# Mutations in a minibinder against a CBS domain protein

The target was a CBS domain-containing protein from Gammaproteobacteria. Its site was largely helical, combining a nonpolar surface of leucine, valine and aromatic side chains with several charged residues and the start of the chain. The binder was a 63-residue miniprotein with three helices.

Target sequence: MITVKELMRDNVYSLRPTDTVLDARRLMVEKQIRHIPIVDIHNKFLGLITKHDILALSVSTLSDIDAVERAEIESTILLSEVMKTNVVVAELDTNLLTAGHFLLAQGHGCLPVFDGEHLCGILTESDFVRLAVYLLEKMTHTETDSHH

Starting binder sequence: SRELTRMKGDIILAVVRQAYEHDDDGEEAAFILDTYNRLKNMPFEDFAAALAIAENDPRGIKQ

Folding the sequences together gives this model.
Amino acid sequence: MITVKELMRDNVYSLRPTDTVLDARRLMVEKQIRHIPIVDIHNKFLGLITKHDILALSVSTLSDIDAVERAEIESTILLSEVMKTNVVVAELDTNLLTAGHFLLAQGHGCLPVFDGEHLCGILTESDFVRLAVYLLEKMTHTETDSHH
Amino acid sequence: SRELTRMKGDIILAVVRQAYEHDDDGEEAAFILDTYNRLKNMPFEDFAAALAIAENDPRGIKQ
């Protein structure tokens, strides 16, 4: 059975609870990611911020202002103040069926992955798109496939 | 089996949710929708065989 380890992304970009909403927005753009785990100095998982969370904040509280004013306001909002903390997590050896169930049931689109007490990866719905492409490639032909 | 049927369904649902996430990016949305249609129309026997290949060499999934 495939486990979370085989599908997850292990190059995790994280932030601290004392970082700001502006920091998260900038990292999401720079790294082209939509989910950022918030961790302490020991890599302990504290919470999650998503692109959807930042967009929801902008609609409800920051509408009718320009990008400069939005950035100034976002630079004053700590991630600890807005991050989601009730997030189900997985371990490396969690099977993919179980992980998929938790991922799809939560609505956050992200399942943080642990090796013991240390955050080592994240599993997202985009990883299932990559799995789908991989499975389709195995059934069409692998000899001429130049993708990776 | 029931596990394989459920796994295919979960993969399809995740792909559909990603299509909605990218509905304002025409090229990415088209790619994801094509992936969805191909996966949905994949015969169950072919899905099971592909998954068995992936289980025998799972490191290919990350590449």

Each step introduced one mutation into the working design, the best binder at that point, and was judged against it. All structures and binding effects described here are computational predictions, not measurements.

## Leucine 51 to tyrosine

Leu51, in the binder's third helix, only grazed target Ile2 and Leu135. Its mutation to tyrosine was predicted to be beneficial and was carried into the working design. Tyr51 rested against both residues, suggesting that the larger ring bridged a gap to this nonpolar patch that leucine had left partly open.

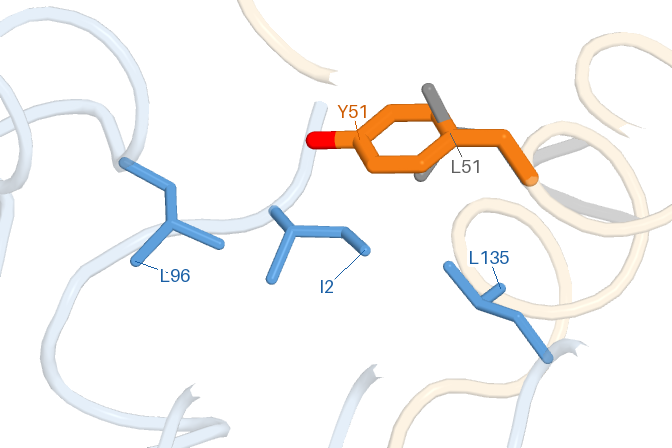
Leucine 51 to tyrosine beside target Ile2, Leu96 and Leu135, with the old side chain in gray, the new one in orange and target residues in blue. Throughout, dashed lines are the polar contacts of just the one model drawn; the text follows the consensus of the predictions, so the two can differ.

## Aspartate 10 to tryptophan

In the binder's first helix, Asp10 lay against target Leu104. Tryptophan here was computed to be unfavorable and was discarded. The indole hydrogen-bonded to the backbone of target Leu97 and touched Leu97, Gly100, His101, Leu104 and Ala105, while binder Ile11 lost target Phe128. The bulky ring may have gained its contacts at the expense of the helix's overall fit.

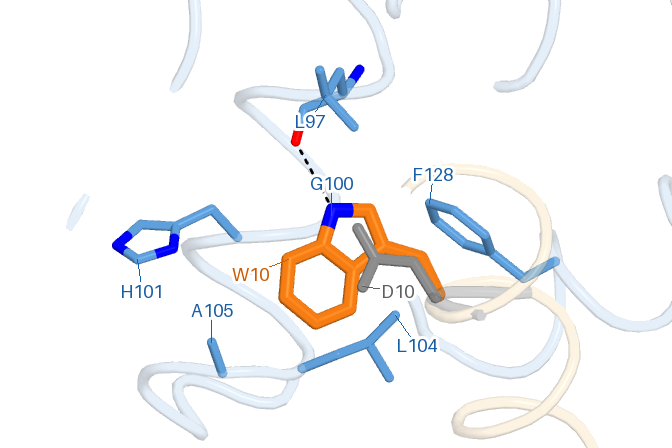
Aspartate 10 to tryptophan, with target Leu97, Gly100, His101, Leu104, Ala105 and Phe128.

## Alanine 48 to glutamate

Ala48, in the third helix, had no consistent contact with the target. Glutamate was predicted to be neutral and was not retained. It too made no lasting contact, so its charge probably stayed in solvent.

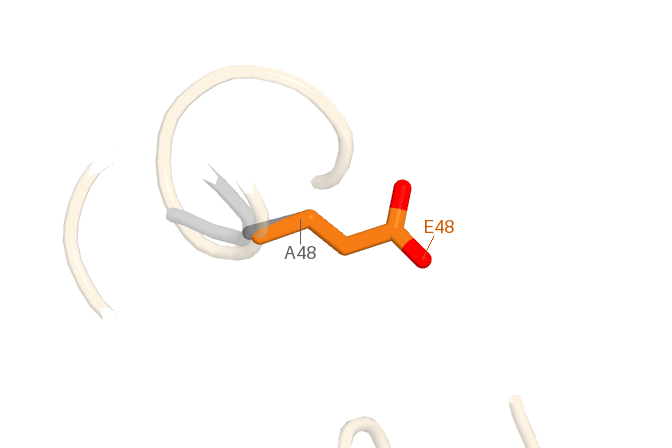
Alanine 48 to glutamate, with no target residue near enough to be drawn.

## Isoleucine 61 to phenylalanine

Ile61, in the binder's C-terminal tail, touched target Ile2, Leu131 and Tyr134, and its backbone hydrogen-bonded to Arg130. Phenylalanine made no appreciable predicted difference, and isoleucine stayed. The ring preserved these interactions and also reached target Glu6 and Leu7. Losses elsewhere, between binder Glu21 and target His52 and between binder Lys62 and target Glu6, may have offset the gain.

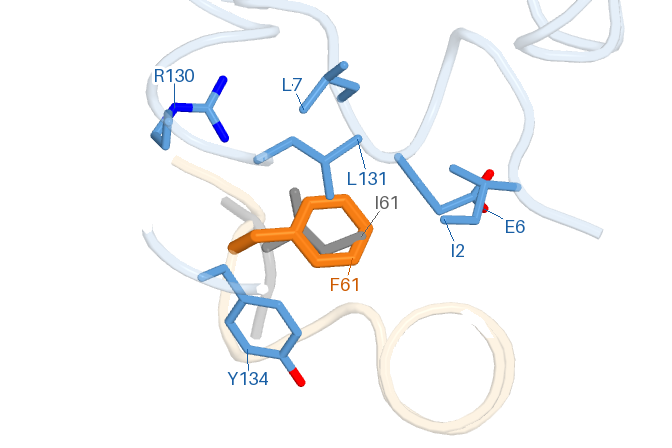
Isoleucine 61 to phenylalanine among target Ile2, Glu6, Leu7, Arg130, Leu131 and Tyr134.

## Methionine 7 to glutamate

Met7, in the first helix, rested on target Leu96 and Leu97. Its replacement by glutamate was computed to be favorable and entered the working design.

Glu7 scarcely reached Leu97, and the binder shifted on the target. Binder Lys8 now met Leu96, and binder Ile11 met Leu97 and Gly100 while leaving Phe128. Binder Glu3 and Asp10 lost their contacts with target Leu97 and Leu104, respectively. Since glutamate itself contributed little contact, the benefit plausibly came from the helix settling differently once methionine no longer occupied the leucine patch.

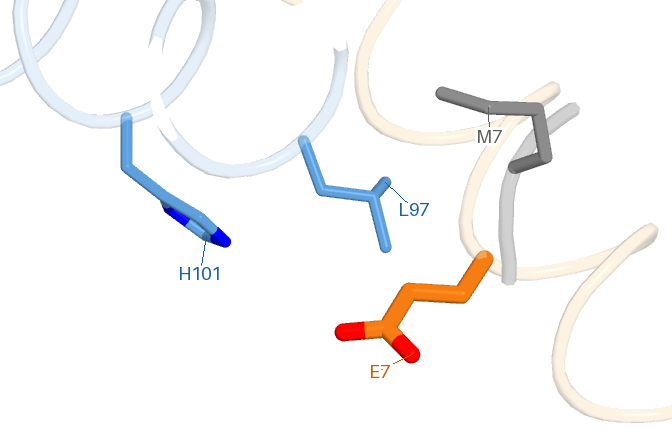
Methionine 7 to glutamate near target Leu97 and His101, with the old binder superimposed on the new pose.

## Lysine 62 to aspartate

In the binder's tail, Lys62 formed a salt bridge with target Asp10, hydrogen-bonded to the backbone of Lys5 and touched Glu6. The charge reversal was predicted to be neutral and was not adopted. Asp62 gave up these interactions for a salt bridge with target Arg130. With both charges available nearby, one ion pair apparently substituted for another.

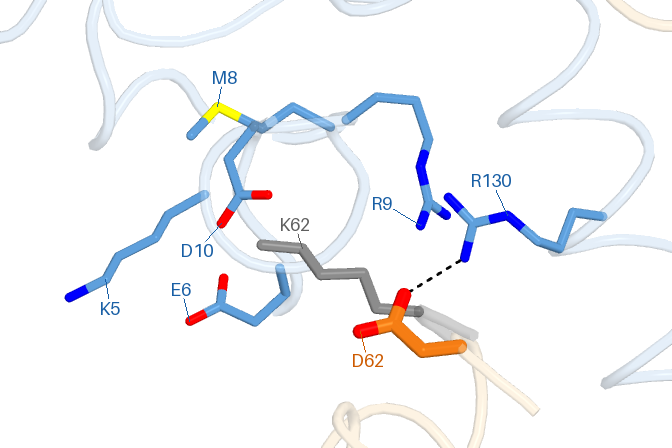
Lysine 62 to aspartate, with target Lys5, Glu6, Asp10 and Arg130.

## Valine 15 to phenylalanine

In the shifted first helix, Val15 sat against target Gly100, Leu104, Glu125 and Phe128. Phenylalanine was predicted to be strongly deleterious and was rejected.

The ring kept these neighbors and added target Leu103, but contacts changed along the helix. Binder Lys8 and Ile12 lost target Leu96, and binder Ile11 lost Leu104. New interactions, including a hydrogen bond from binder Glu7 to target His101, did not compensate. Valine probably already filled the space, so that a larger group displaced the helix.

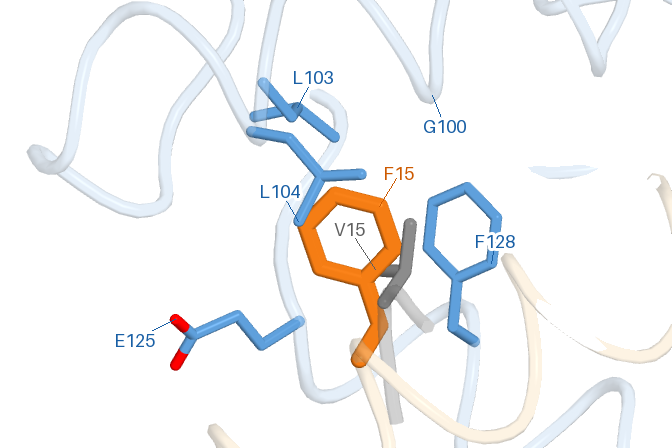
Valine 15 to phenylalanine among target Gly100, Leu103, Leu104, Glu125 and Phe128.

## Arginine 38 to glutamine

Arg38, in the binder's second helix, leaned on target Leu136. Glutamine left the predicted binding essentially unchanged and was not kept. It maintained the contact, which presumably depended on the side chain's methylene groups more than on charge. Binder Tyr51 also gained target Leu96, without evident benefit.

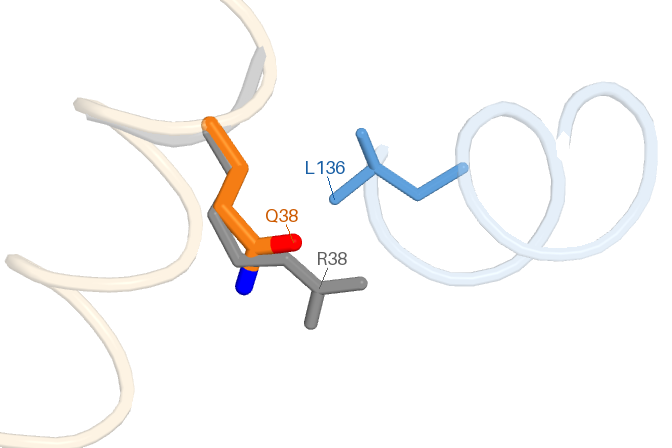
Arginine 38 to glutamine beside target Leu136.

## Methionine 42 to isoleucine

Met42, in the loop after the second helix, touched target Leu136 and Met139. The computed effect of isoleucine was neutral, so methionine remained. The shorter, branched side chain reached only Met139, but binder Leu39 picked up Leu136, perhaps making good the loss.

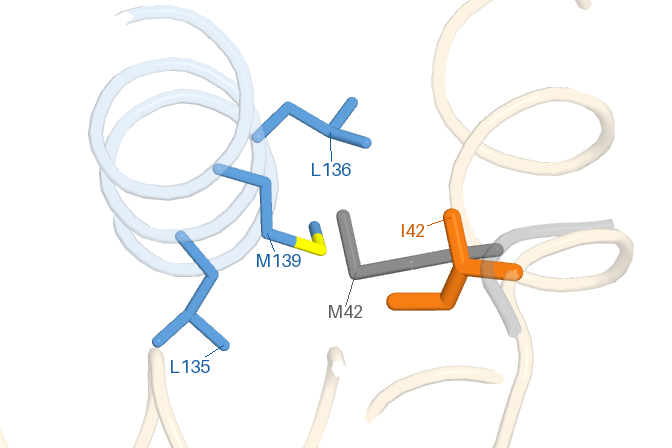
Methionine 42 to isoleucine, with target Leu135, Leu136 and Met139.

## Glutamate 55 to methionine

Glu55, in the third helix, lay against target Met1 and Ile2. Mutation to methionine was predicted to be deleterious, and the working design kept glutamate.

Met55 retained only Ile2. Elsewhere, binder Lys8, Ile11 and Met42 lost target Leu96, Leu104 and Leu136, respectively, although binder Ile32 gained Val129. A carboxylate may suit the vicinity of the target's positively charged amino terminus, but no salt bridge had been modelled there, and the cause remained uncertain.

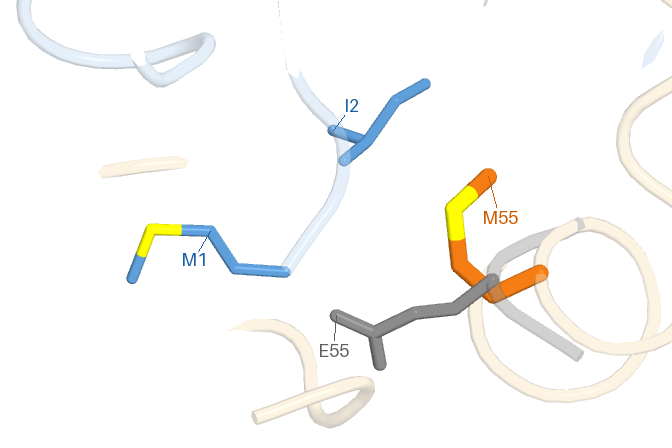
Glutamate 55 to methionine beside target Met1 and Ile2.

## Isoleucine 53 to glutamine

Also in the third helix, Ile53 contacted target Lys138. Glutamine was computed to be neither favorable nor unfavorable and was set aside. It kept that contact and added a hydrogen bond to target Thr142. At the edge of the site, such a bond may be worth little more than the bonds to water it replaces.

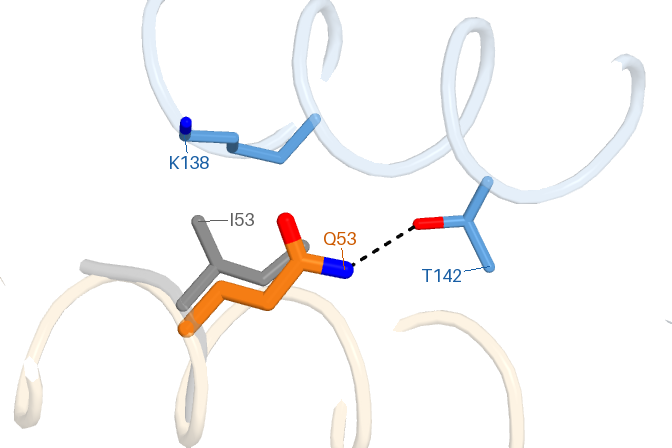
Isoleucine 53 to glutamine, with target Lys138 and Thr142.

## Glutamate 27 to serine

Glu27, in the loop before the second helix, only brushed target Arg34. A neutral effect was predicted for serine, which was not carried forward. Its contact was equally marginal, suggesting that the glutamate had drawn little from the nearby positive charge.

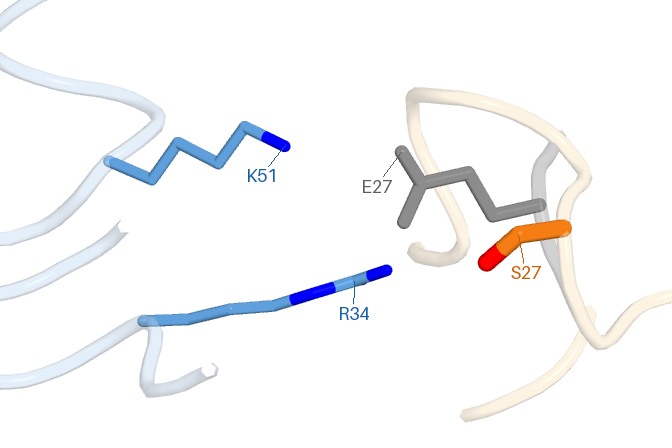
Glutamate 27 to serine near target Arg34 and Lys51.

## Alanine 50 to isoleucine

Ala50, in the third helix, faced target Leu135. Enlarging it to isoleucine was predicted to be neutral, and alanine stayed. Ile50 also reached target Lys138 and Met139, but binder Tyr51 exchanged target Leu135 for Leu96, and binder Ala54 lost Tyr134. The extra bulk seemed to redistribute the packing without improving it.

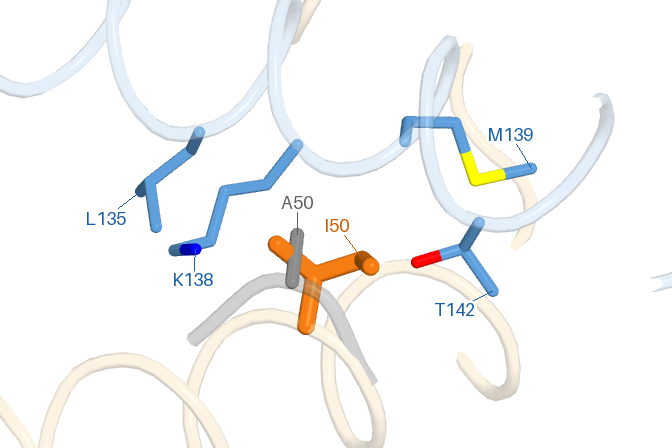
Alanine 50 to isoleucine, with target Leu135, Lys138, Met139 and Thr142.

## Glycine 60 to asparagine

Gly60, in the tail, made only glancing contact with target Tyr134. Asparagine had no clear computed effect and was not adopted. It lay more fully against the ring, but a small polar group in this probably exposed position would bury little nonpolar surface.

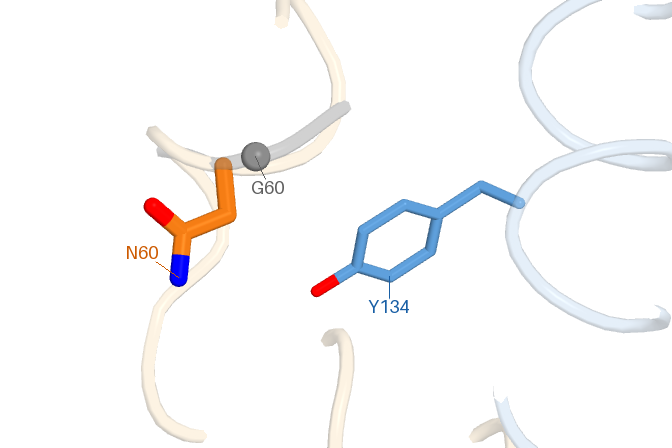
Glycine 60 to asparagine beside target Tyr134.

## Isoleucine 11 to leucine

Ile11, in the first helix, was bordered by target Leu97, Gly100, His101 and Leu104. Leucine was predicted to be neutral, leaving the working design unaltered. It lost Leu104 but kept the rest, which suggested that similar size and hydrophobicity mattered more than the branching pattern.

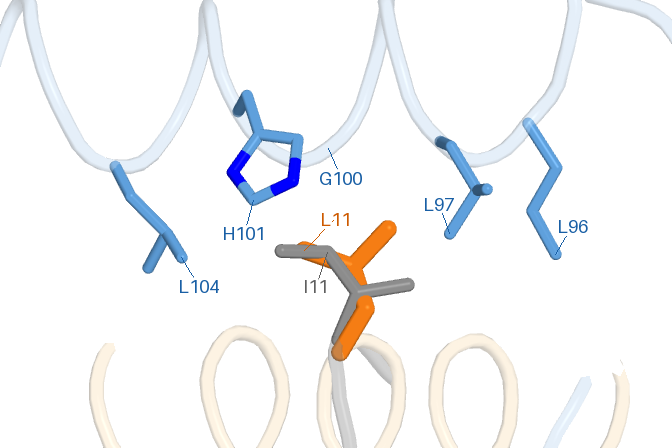
Isoleucine 11 to leucine among target Leu96, Leu97, Gly100, His101 and Leu104.

## Isoleucine 61 to valine

Binder Ile61 still touched target Ile2, Leu131 and Tyr134, with its backbone bonded to Arg130. Shortening it to valine was computed to be neutral, and isoleucine was retained. Val61 lost Ile2 but kept the other interactions. Since phenylalanine had also preserved these, the backbone bond and the contacts with Leu131 and Tyr134 probably counted for more than side-chain size.

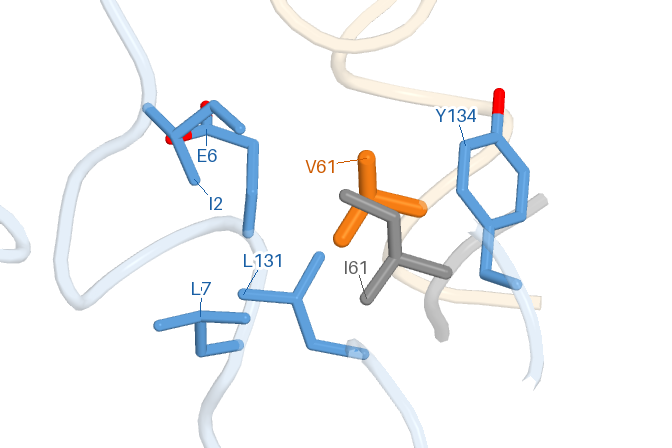
Isoleucine 61 to valine, with target Ile2, Glu6, Leu7, Leu131 and Tyr134.

## The resulting design

The best design carried leucine 51 to tyrosine and methionine 7 to glutamate. Together these mutations were predicted to be strongly beneficial relative to the starting binder, and the interface was modelled with confidence.

Final binder sequence: SRELTREKGDIILAVVRQAYEHDDDGEEAAFILDTYNRLKNMPFEDFAAAYAIAENDPRGIKQ

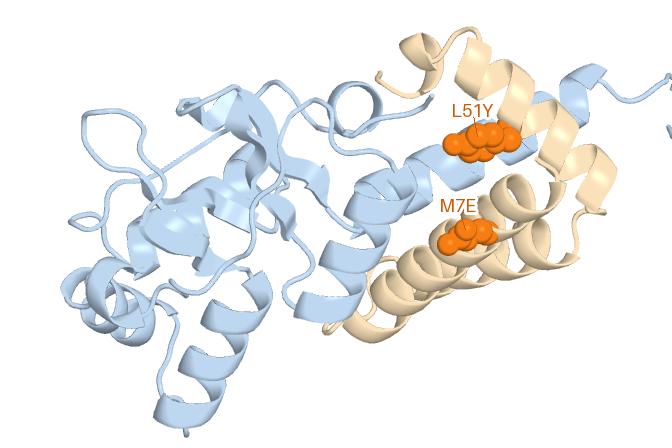
The final complex, with the target in pale blue, the binder in pale orange and the side chains differing from the start as orange spheres.

## What the predictions favored at this site

The binder's first helix carried much of the modelled interface, with Lys8, Ile11, Ile12, Val15 and Val16 covering the target surface formed by Leu96, Leu97, Gly100, Leu104, Phe128, Val129 and Leu131. The predictions favored modest aliphatic side chains here: valine at binder position 15 and isoleucine or leucine at 11. At position 7 they preferred glutamate to methionine, probably through its effect on the pose.

Beyond this patch, binder Gln18 and His22 hydrogen-bonded to target Glu125, binder Asp24 bonded to His52, and binder Asp25 paired with Arg34 and Lys51. These positions were never mutated, so their importance was untested.

On the third helix, the predictions favored tyrosine over leucine at position 51, against target Ile2 and Leu135, and glutamate over methionine at 55. In the tail, position 61 accepted nonpolar side chains of varied size and 62 accepted either charge. Binder positions 27, 38, 42, 48, 50, 53 and 60 tolerated the mutations tried.

Above all, the predictions argued against large aromatics at binder position 15 and, less strongly, at 10. Added bulk was computed to be favorable where it appeared to close a gap, whereas extra contacts that rearranged neighboring ones brought no predicted gain.